The target is maleylacetoacetate isomerase, a zeta-class glutathione S-transferase from Gammaproteobacteria: MASMILYSYSKSSSAFRVRIALNLKSIAYDIHAVNLLPDNTGGQAENWHEDYLSINPQGLVPALSVDEQIISQSSAIMEYLQEVYPETPLLPENTLQRAYVRSLVQIISCDIQPLNNLRVLDYLKTQFNCNKTQIDQWYSQWISEGLTAFEKQLNTHSHQKGFCAGDNPGLADAFLIPQLYNARRYQCDISHLKQCTFIEKNCLTIRAFQDALPENQADYIT

The starting binder is a 65-residue minibinder: HRDDRDDPLEDYDIEELIPILEELNEDRREAREDGDDDGDEELDKRADEVLDLILAKRKEEREER

Co-folded model of the target and the binder:
């Protein structure tokens, strides 16, 4: 069996996605925690240290080590996992349904999370002098627009019976749950996302999702 | 006959709470189909309470190991 190490930060939405996928597939893995916050001495966060940049030049999490070979980018990692470990599939068999699932995923991975990444928020603070209220408004704007579109796609294309694409959680659910977690963390109003929150509650009855929660990671700090 | 659901939810184990949450969540879907926005909102709040209990109990299990 391949040796797997996930470079992860507990509160990282993108690392959370990969923890869900690994847990759903019952793949054994070790966590290597990468702290994305500056330490108490004011030094650089661990993701910007040279030893981590040699693993992932983007300085981002997650990165997955598979027998010492590194894969970065949560979408790429999860596509790899699905190709090599097809049991407990993350994607449907039908090619149009696969495209639909990937389109849901890309609303989050292309149009929400990159705009709300910690490095973007830091740039707003340092270069545009945004205060906390302005940062929170920025964060909620992109979550609201993206998740409203996600909800409408679910309602338009939906024949699902509890998850984004059917009777079992898959790739889109693994992206949705971390995004909803962050929406609640930033106190974004998601009460109108009826299908998203319905799916969220179904997902969170499943041990794989529960175990992946940030507060259940060894590196979680309140 | 009478349902043991009169016990405080905090006394239920995770395996008992999961089907309660699943039923509440499906009742939300039915309320949405009926256009019952107030019923859906109330059921959502109750489902959140049950979910919070499940997650708290799961965390306690992890910490006890």
């Amino acid at each position: 069996m391949a040796s797997m190490i996930l470079y992860s930060y507990s509160k990282s939405s993108s690392a959370f996605r990969v923890r869900i996928a690994l847990n759903l597939k019952s793949i054994a893995y070790d966590i290597h925690a990468v702290n994305l916050l500056p330490d108490n001495t004011g030094g650089q966060a661990e993701n910007w240290h040279e030893d981590y940049l040699s693993i992932n030049p983007q300085g981002l999490v997650p990165a997955l080590s598979v027998d010492e070979q590194i894969i970065s980018q949560s979408s790429a990692i999860m596509e790899y996992l699905q190709e090599v470990y097809p049991e407990t599939p993350l994607l449907p068999e039908n090619t149009l349904q696969r495209a639909y699932v990937r389109s849901l995923v890309q609303i989050i991975s292309c149009d929400i999370q990159p705009l709300n990444n910690l490095r973007v928020l830091d740039y707003l603070k340092t270069q545009f002098n945004c205060n906390k209220t302005q940062i929170d408004q920025w964060y909620s704007q992109w979550i609201s627009e993206g998740l409203t579109a996600f909800e409408k796609q679910l309602n338009t294309h939906s024949h699902q019976k509890g998850f984004c694409a059917g009777d079992n959680p898959g790739l889109a659910d693994a992206f949705l749950i971390p995004q909803l977690y962050n929406a609640r963390r930033y106190q974004c109003d998601i009460s109108h996302l009826k299908q998203c929150t319905f799916i969220e509650k179904n997902c969170l009855t499943i041990r794989a999702f529960q175990d992946a929660l940030p507060e259940n990671q060894a590196d979680y700090i309140t | 006959h009478r349902d043991d659901r009169d016990d405080p939810l905090e006394d239920y184990d995770i395996e008992e709470l999961i089907p309660i949450l699943e039923e509440l969540n499906e009742d939300r879907r039915e309320a949405r189909e009926d256009g019952d926005d107030d019923g859906d909102e109330e059921l959502d709040k109750r489902a959140d309470e049950v979910l919070d209990l499940i997650l708290a109990k799961r965390k306690e299990e992890r910490e006890e190991r």

The site is a largely helical stretch of the target from K194 to N216, with Q160 and K161 on a neighbouring loop. It mixes positive charges (K194, K201, R207) with polar side chains and some nonpolar surface (F198, L204, L213). The binder lays two helices across it. All structures and changes in binding described here come from prediction, not measurement. Each variant is built on the best design so far, the incumbent, and compared with it.

Changing L to N at position 55 makes the modelled interaction weaker. On the binder's second helix, L55 rests against the target's Q210 and L213, whereas asparagine only grazes L213, E215 and N216. A polar amide is probably a poor replacement for leucine beside this nonpolar patch, so the starting design remains the incumbent.

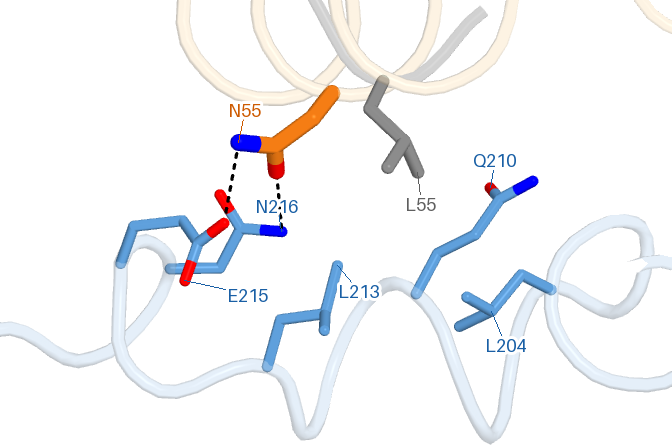
L to N at position 55 near the target's Q210, L213, E215 and N216, with the old side chain in gray, the new one in orange and target residues in blue. Throughout, dashed lines are the polar contacts of just the one model drawn; the discussion ignores those that don't recur across predictions.

With E to L at position 22, predicted affinity rises sharply. The glutamate, on the first helix, hardly reaches the target's T205, while leucine settles against both T205 and N202. The binder's I18 and L21 already lean on T205, so the substitution plausibly extends a nonpolar cluster and removes a charge from its edge. The binder's R29 also gains contact with the target's Q160. This variant becomes the incumbent.

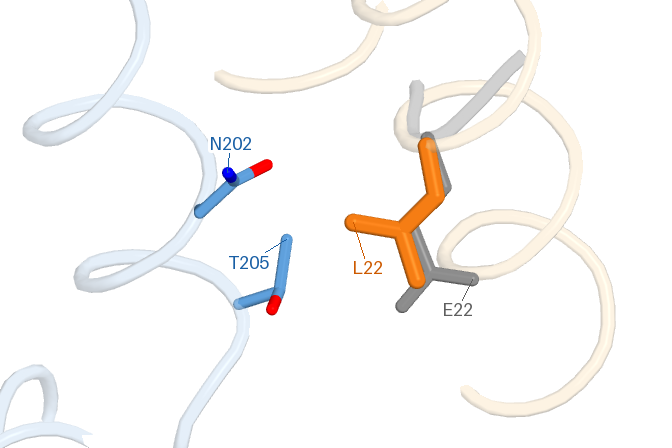
E to L at position 22, with the target's N202 and T205.

Next door, E to D at position 23 leaves the modelled interaction about the same. Neither acid makes lasting contact with the target, so shortening the side chain has little to disturb. E23 stays.

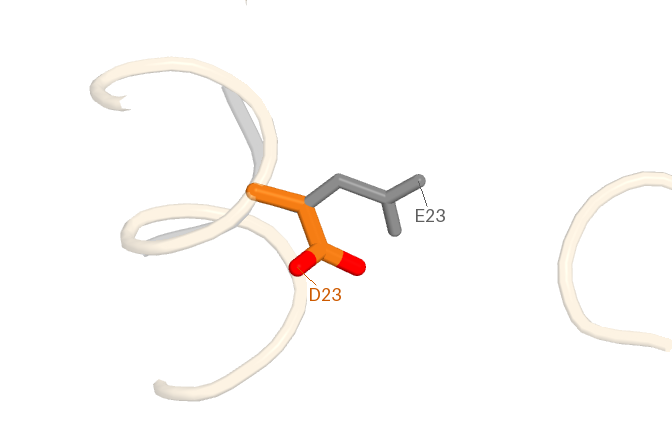
E to D at position 23, with no target residue close enough to show.

A variant combining I to M at position 18, R to K at position 28 and L to A at position 55 is far inferior by the score. In the incumbent, I18 touches the target's T205, R28 sits near K201, and L55 meets Q210 and L213. The variant has no reliably predicted placement on the target, so its contacts cannot be read. Trimming L55 may contribute, but no single substitution can be blamed, and none is kept.

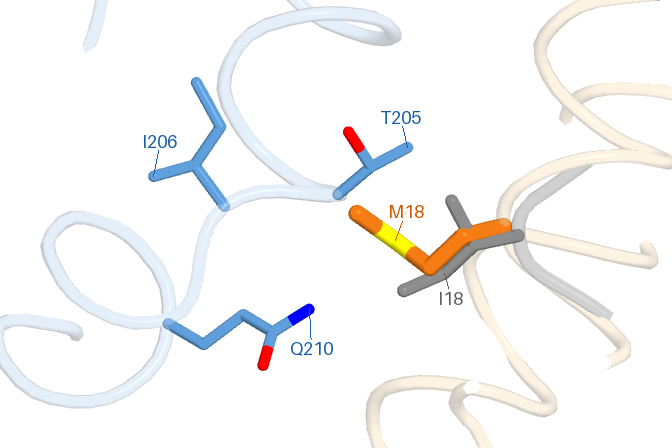
I to M at position 18, with the variant overlaid on the earlier design's pose beside the target's T205, I206 and Q210.

Substituting R to W at position 32 strengthens the modelled interaction. The arginine, on the first helix, hydrogen-bonds to the target's Q195 and the backbone of K194. Tryptophan gives up those bonds and lies against K194, Q195 and F198. Its broad ring likely suits the lysine's hydrocarbon stem and the nearby phenylalanine, and it takes a positive charge away from K194. W32 joins L22 in the incumbent.

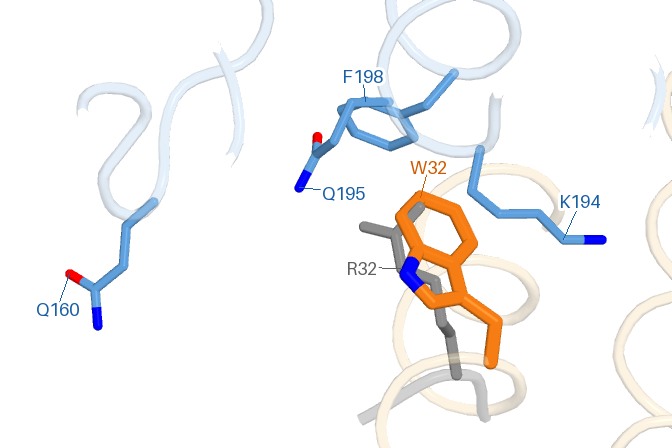
R to W at position 32, with the target's Q160, K194, Q195 and F198.

Predicted affinity holds steady with I to L at position 54. Isoleucine at this second-helix position skims the target's Q210, and leucine leans on T205 instead. The binder's E61 also forms a salt bridge with the target's R207, to no net benefit. The two similar side chains seem interchangeable here, and I54 is retained.

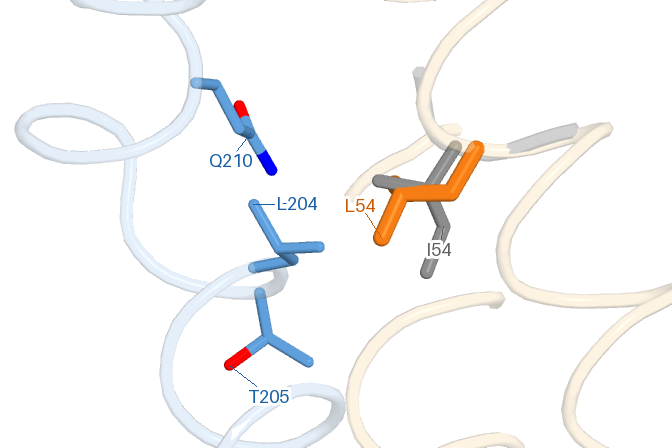
I to L at position 54, with the target's L204, T205 and Q210.

Together, R to Q at position 28, A to Q at position 47 and L to I at position 55 make the modelled interaction much weaker. Q28 hydrogen-bonds to the target's K201 in place of arginine's bond to T197. Q47 makes less contact with K201 than alanine does, and I55 keeps Q210 but loses L213. The binder also loses the salt bridge from D48 to K201 and the hydrogen bond from N25 to the F198 backbone. New contacts with T205 and R207 apparently cannot compensate. The cost cannot be divided among the substitutions, and all are dropped.

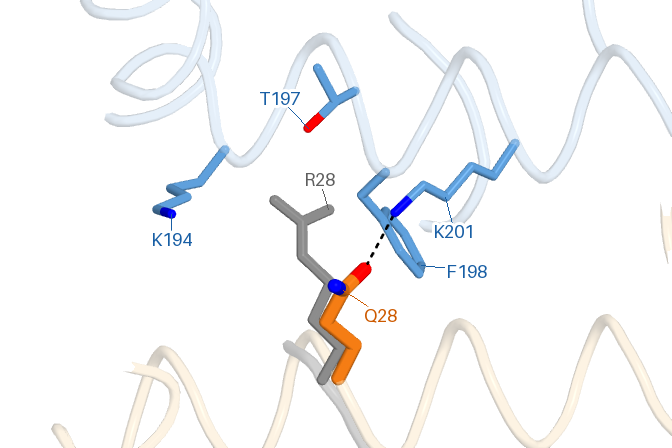
R to Q at position 28, with the target's K194, T197, F198 and K201.

Predicted affinity falls with A to E at position 47, even though the glutamate forms a salt bridge with the target's K201. The original alanine, on the second helix, simply rests against that lysine, which the binder's D44 and D48 already engage. Another acid may add little while crowding the area, and the binder's N25 does lose its contact with K201. The incumbent keeps A47.

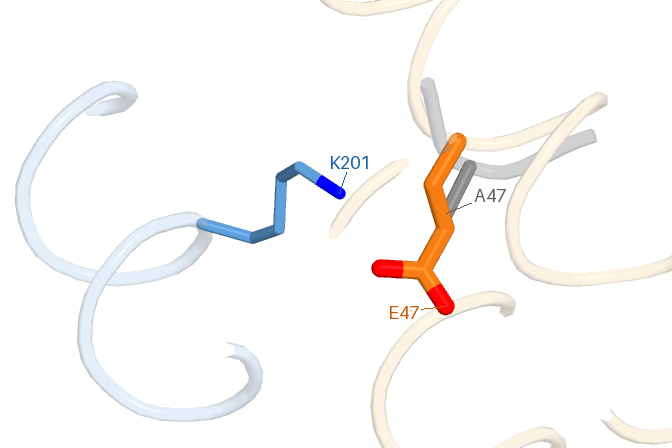
A to E at position 47, with the target's K201.

R to H at position 29 is roughly equal by the score. On the first helix, histidine preserves arginine's contact with the target's F198 but not its hydrogen bond to the K161 backbone. Covering F198 may be the more useful part of this residue's job. R29 remains.

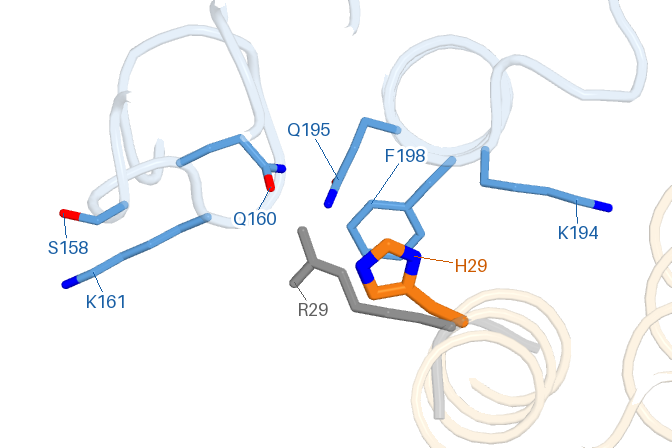
R to H at position 29, with the target's Q160, K161, K194, Q195 and F198.

The modelled interaction weakens on changing N to V at position 25. This first-helix asparagine fits against the target's F198 and K201 while hydrogen-bonding to N202 and the F198 backbone. Valine touches F198 and K201 too, but its side chain cannot form hydrogen bonds. Their loss is the likely cost, and N25 stays in place.

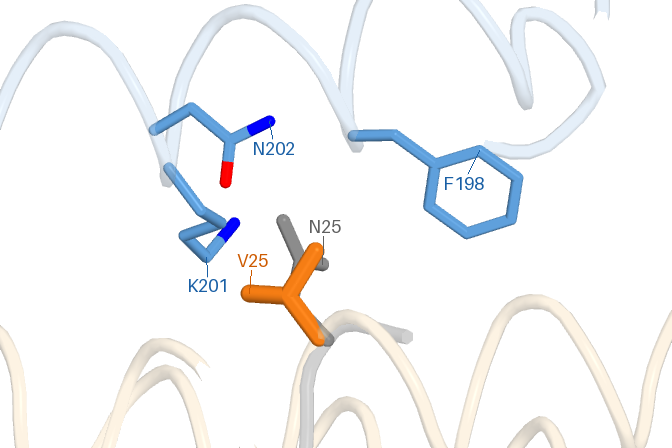
N to V at position 25, with the target's F198, K201 and N202.

E to R at position 63 makes no real difference to predicted affinity. Near the end of the second helix, neither side chain engages the target, which probably explains why even a charge reversal is tolerated. The incumbent is unchanged.

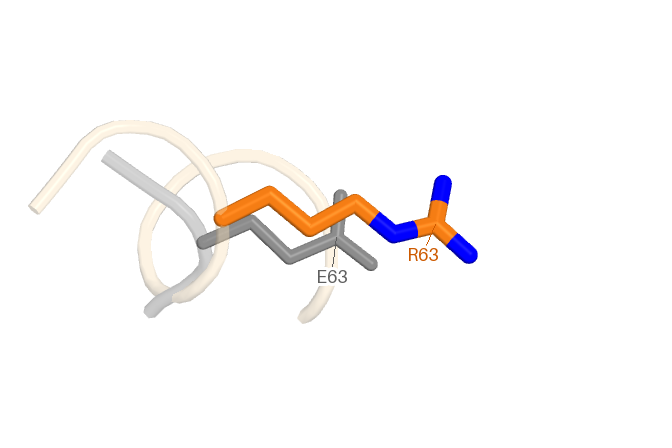
E to R at position 63, with no target residue within drawing range.

A variant with E to Q at position 26, D to N at position 48 and R to V at position 62 is superior by the score. Q26 has less contact with the target's F198 than glutamate does. N48 holds K201 with a hydrogen bond in place of a salt bridge, and V62 touches N216 as arginine does. Meanwhile the binder's R58 trades a hydrogen bond to Q210 for a salt bridge with the target's D211. That pairing could help, but the contacts offer no clear explanation, and no substitution can be credited alone. All three pass into the incumbent.

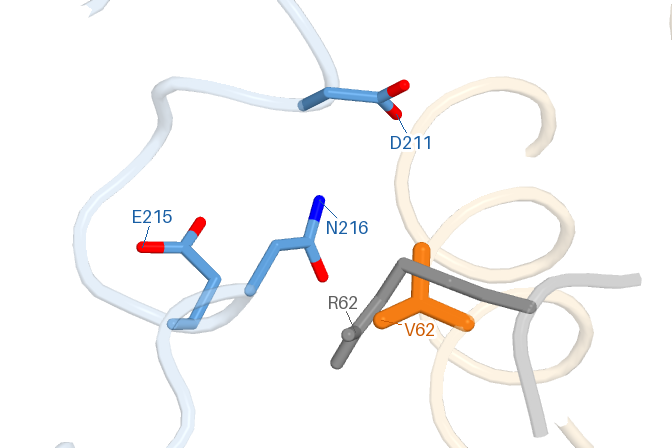
R to V at position 62, with the target's D211, E215 and N216.

With R to S at position 28, the modelled interaction is about as strong as before. Arginine hydrogen-bonds to the target's T197 and the K194 backbone, but also brings its charge close to K194 and K201. Serine makes no lasting contact, and the binder's N48 loses its bond to K201. Lost bonds and relieved repulsion may roughly cancel. R28 is kept.

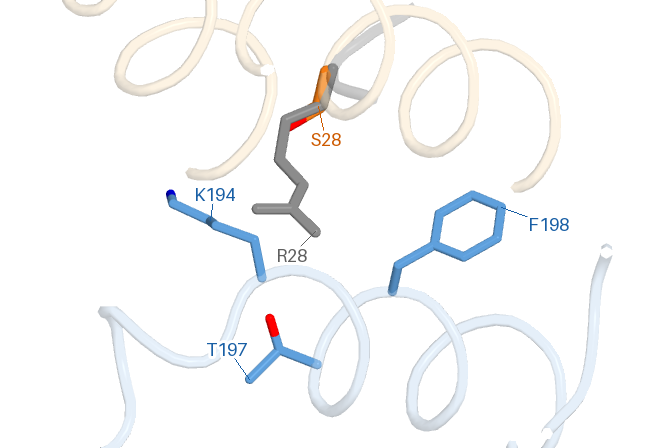
R to S at position 28, with the target's K194, T197 and F198.

Predicted affinity drops steeply with I to K at position 54. Where isoleucine only brushes the target's L204 and Q210, lysine touches T205 and hydrogen-bonds to Q210 and the L204 backbone, while the binder's V62 loses N216. The added contacts do not explain the result. Since leucine is tolerated here, one possibility is that partly burying a charge costs more than those bonds repay. The incumbent retains I54.

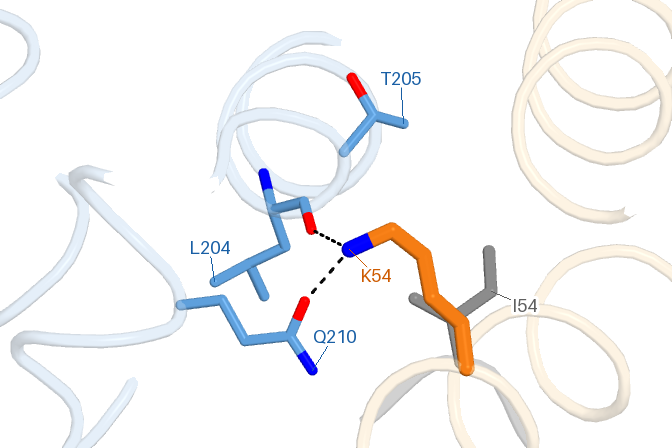
I to K at position 54, with the target's L204, T205 and Q210.

K to R at position 59 scores about level with the incumbent. Lysine, late in the second helix, just reaches the target's E215 and N216. Arginine lies more fully against E215, but this peripheral contact seems to add little, so K59 stays.

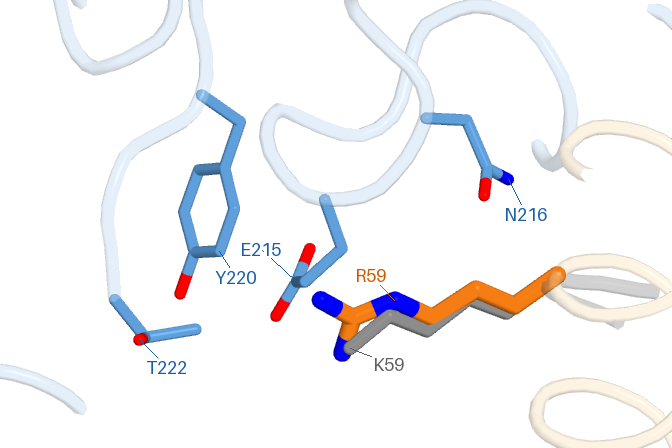
K to R at position 59, with the target's E215, N216, Y220 and T222.

Combining D to A at position 6, E to D at position 15 and R to H at position 29 leaves predicted affinity essentially unchanged. Positions 6, in a loop, and 15, on the first helix, have no steady hold on the target before or after. H29 again keeps F198, while giving up arginine's contacts with Q160, K161 and Q195. This agrees with the earlier histidine variant, and none of the substitutions is adopted.

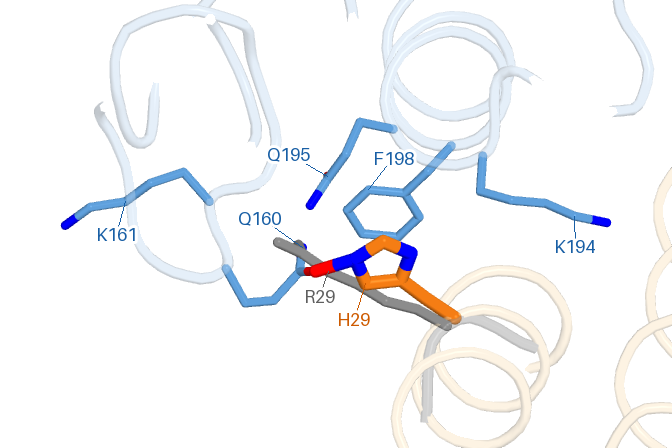
R to H at position 29, with the target's Q160, K161, K194, Q195 and F198.

The best design overall carries L22, Q26, W32, N48 and V62. It has a confidently modelled interface and is far superior to the start by the score: HRDDRDDPLEDYDIEELIPILLELNQDRREAWEDGDDDGDEELDKRANEVLDLILAKRKEEVEER

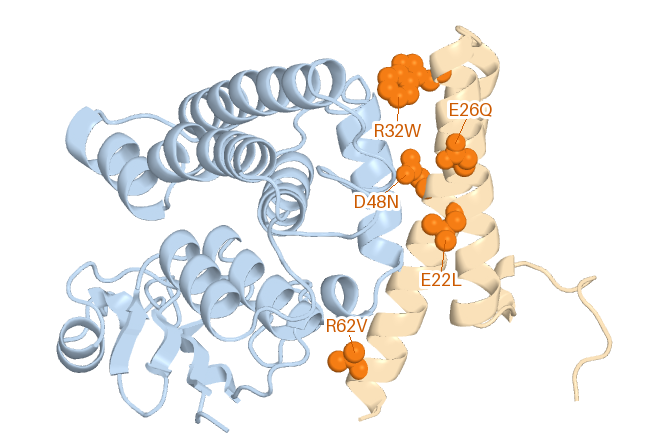
The whole final complex, with the target in pale blue, the binder in pale orange and side chains that differ from the start as orange spheres.

For this target, the predictions favor nonpolar cover on either side of a polar centre. On the first helix, that means leucine at binder position 22, joining I18 and L21 around the target's T205, and a large aromatic at 32 against K194 and Q195. Between them, position 25 does better with an amide that bonds to N202 and the F198 backbone, while arginine or histidine at 29 can cover F198.

On the second helix, the favored arrangement has leucines at 51 and 55 over the target's L204 and L213, a small residue at 47 and an aliphatic one at 54. D40, D44 and N48 meet the target's K194 and K201, and R58 pairs with D211, though none of these is tested alone. Positions 23, 28, 59 and 63 tolerate the single substitutions tried. The predictions argue against a polar residue such as asparagine at 55, valine at 25, glutamate at 47 and lysine at 54, even though the last two offer a new salt bridge or hydrogen bonds.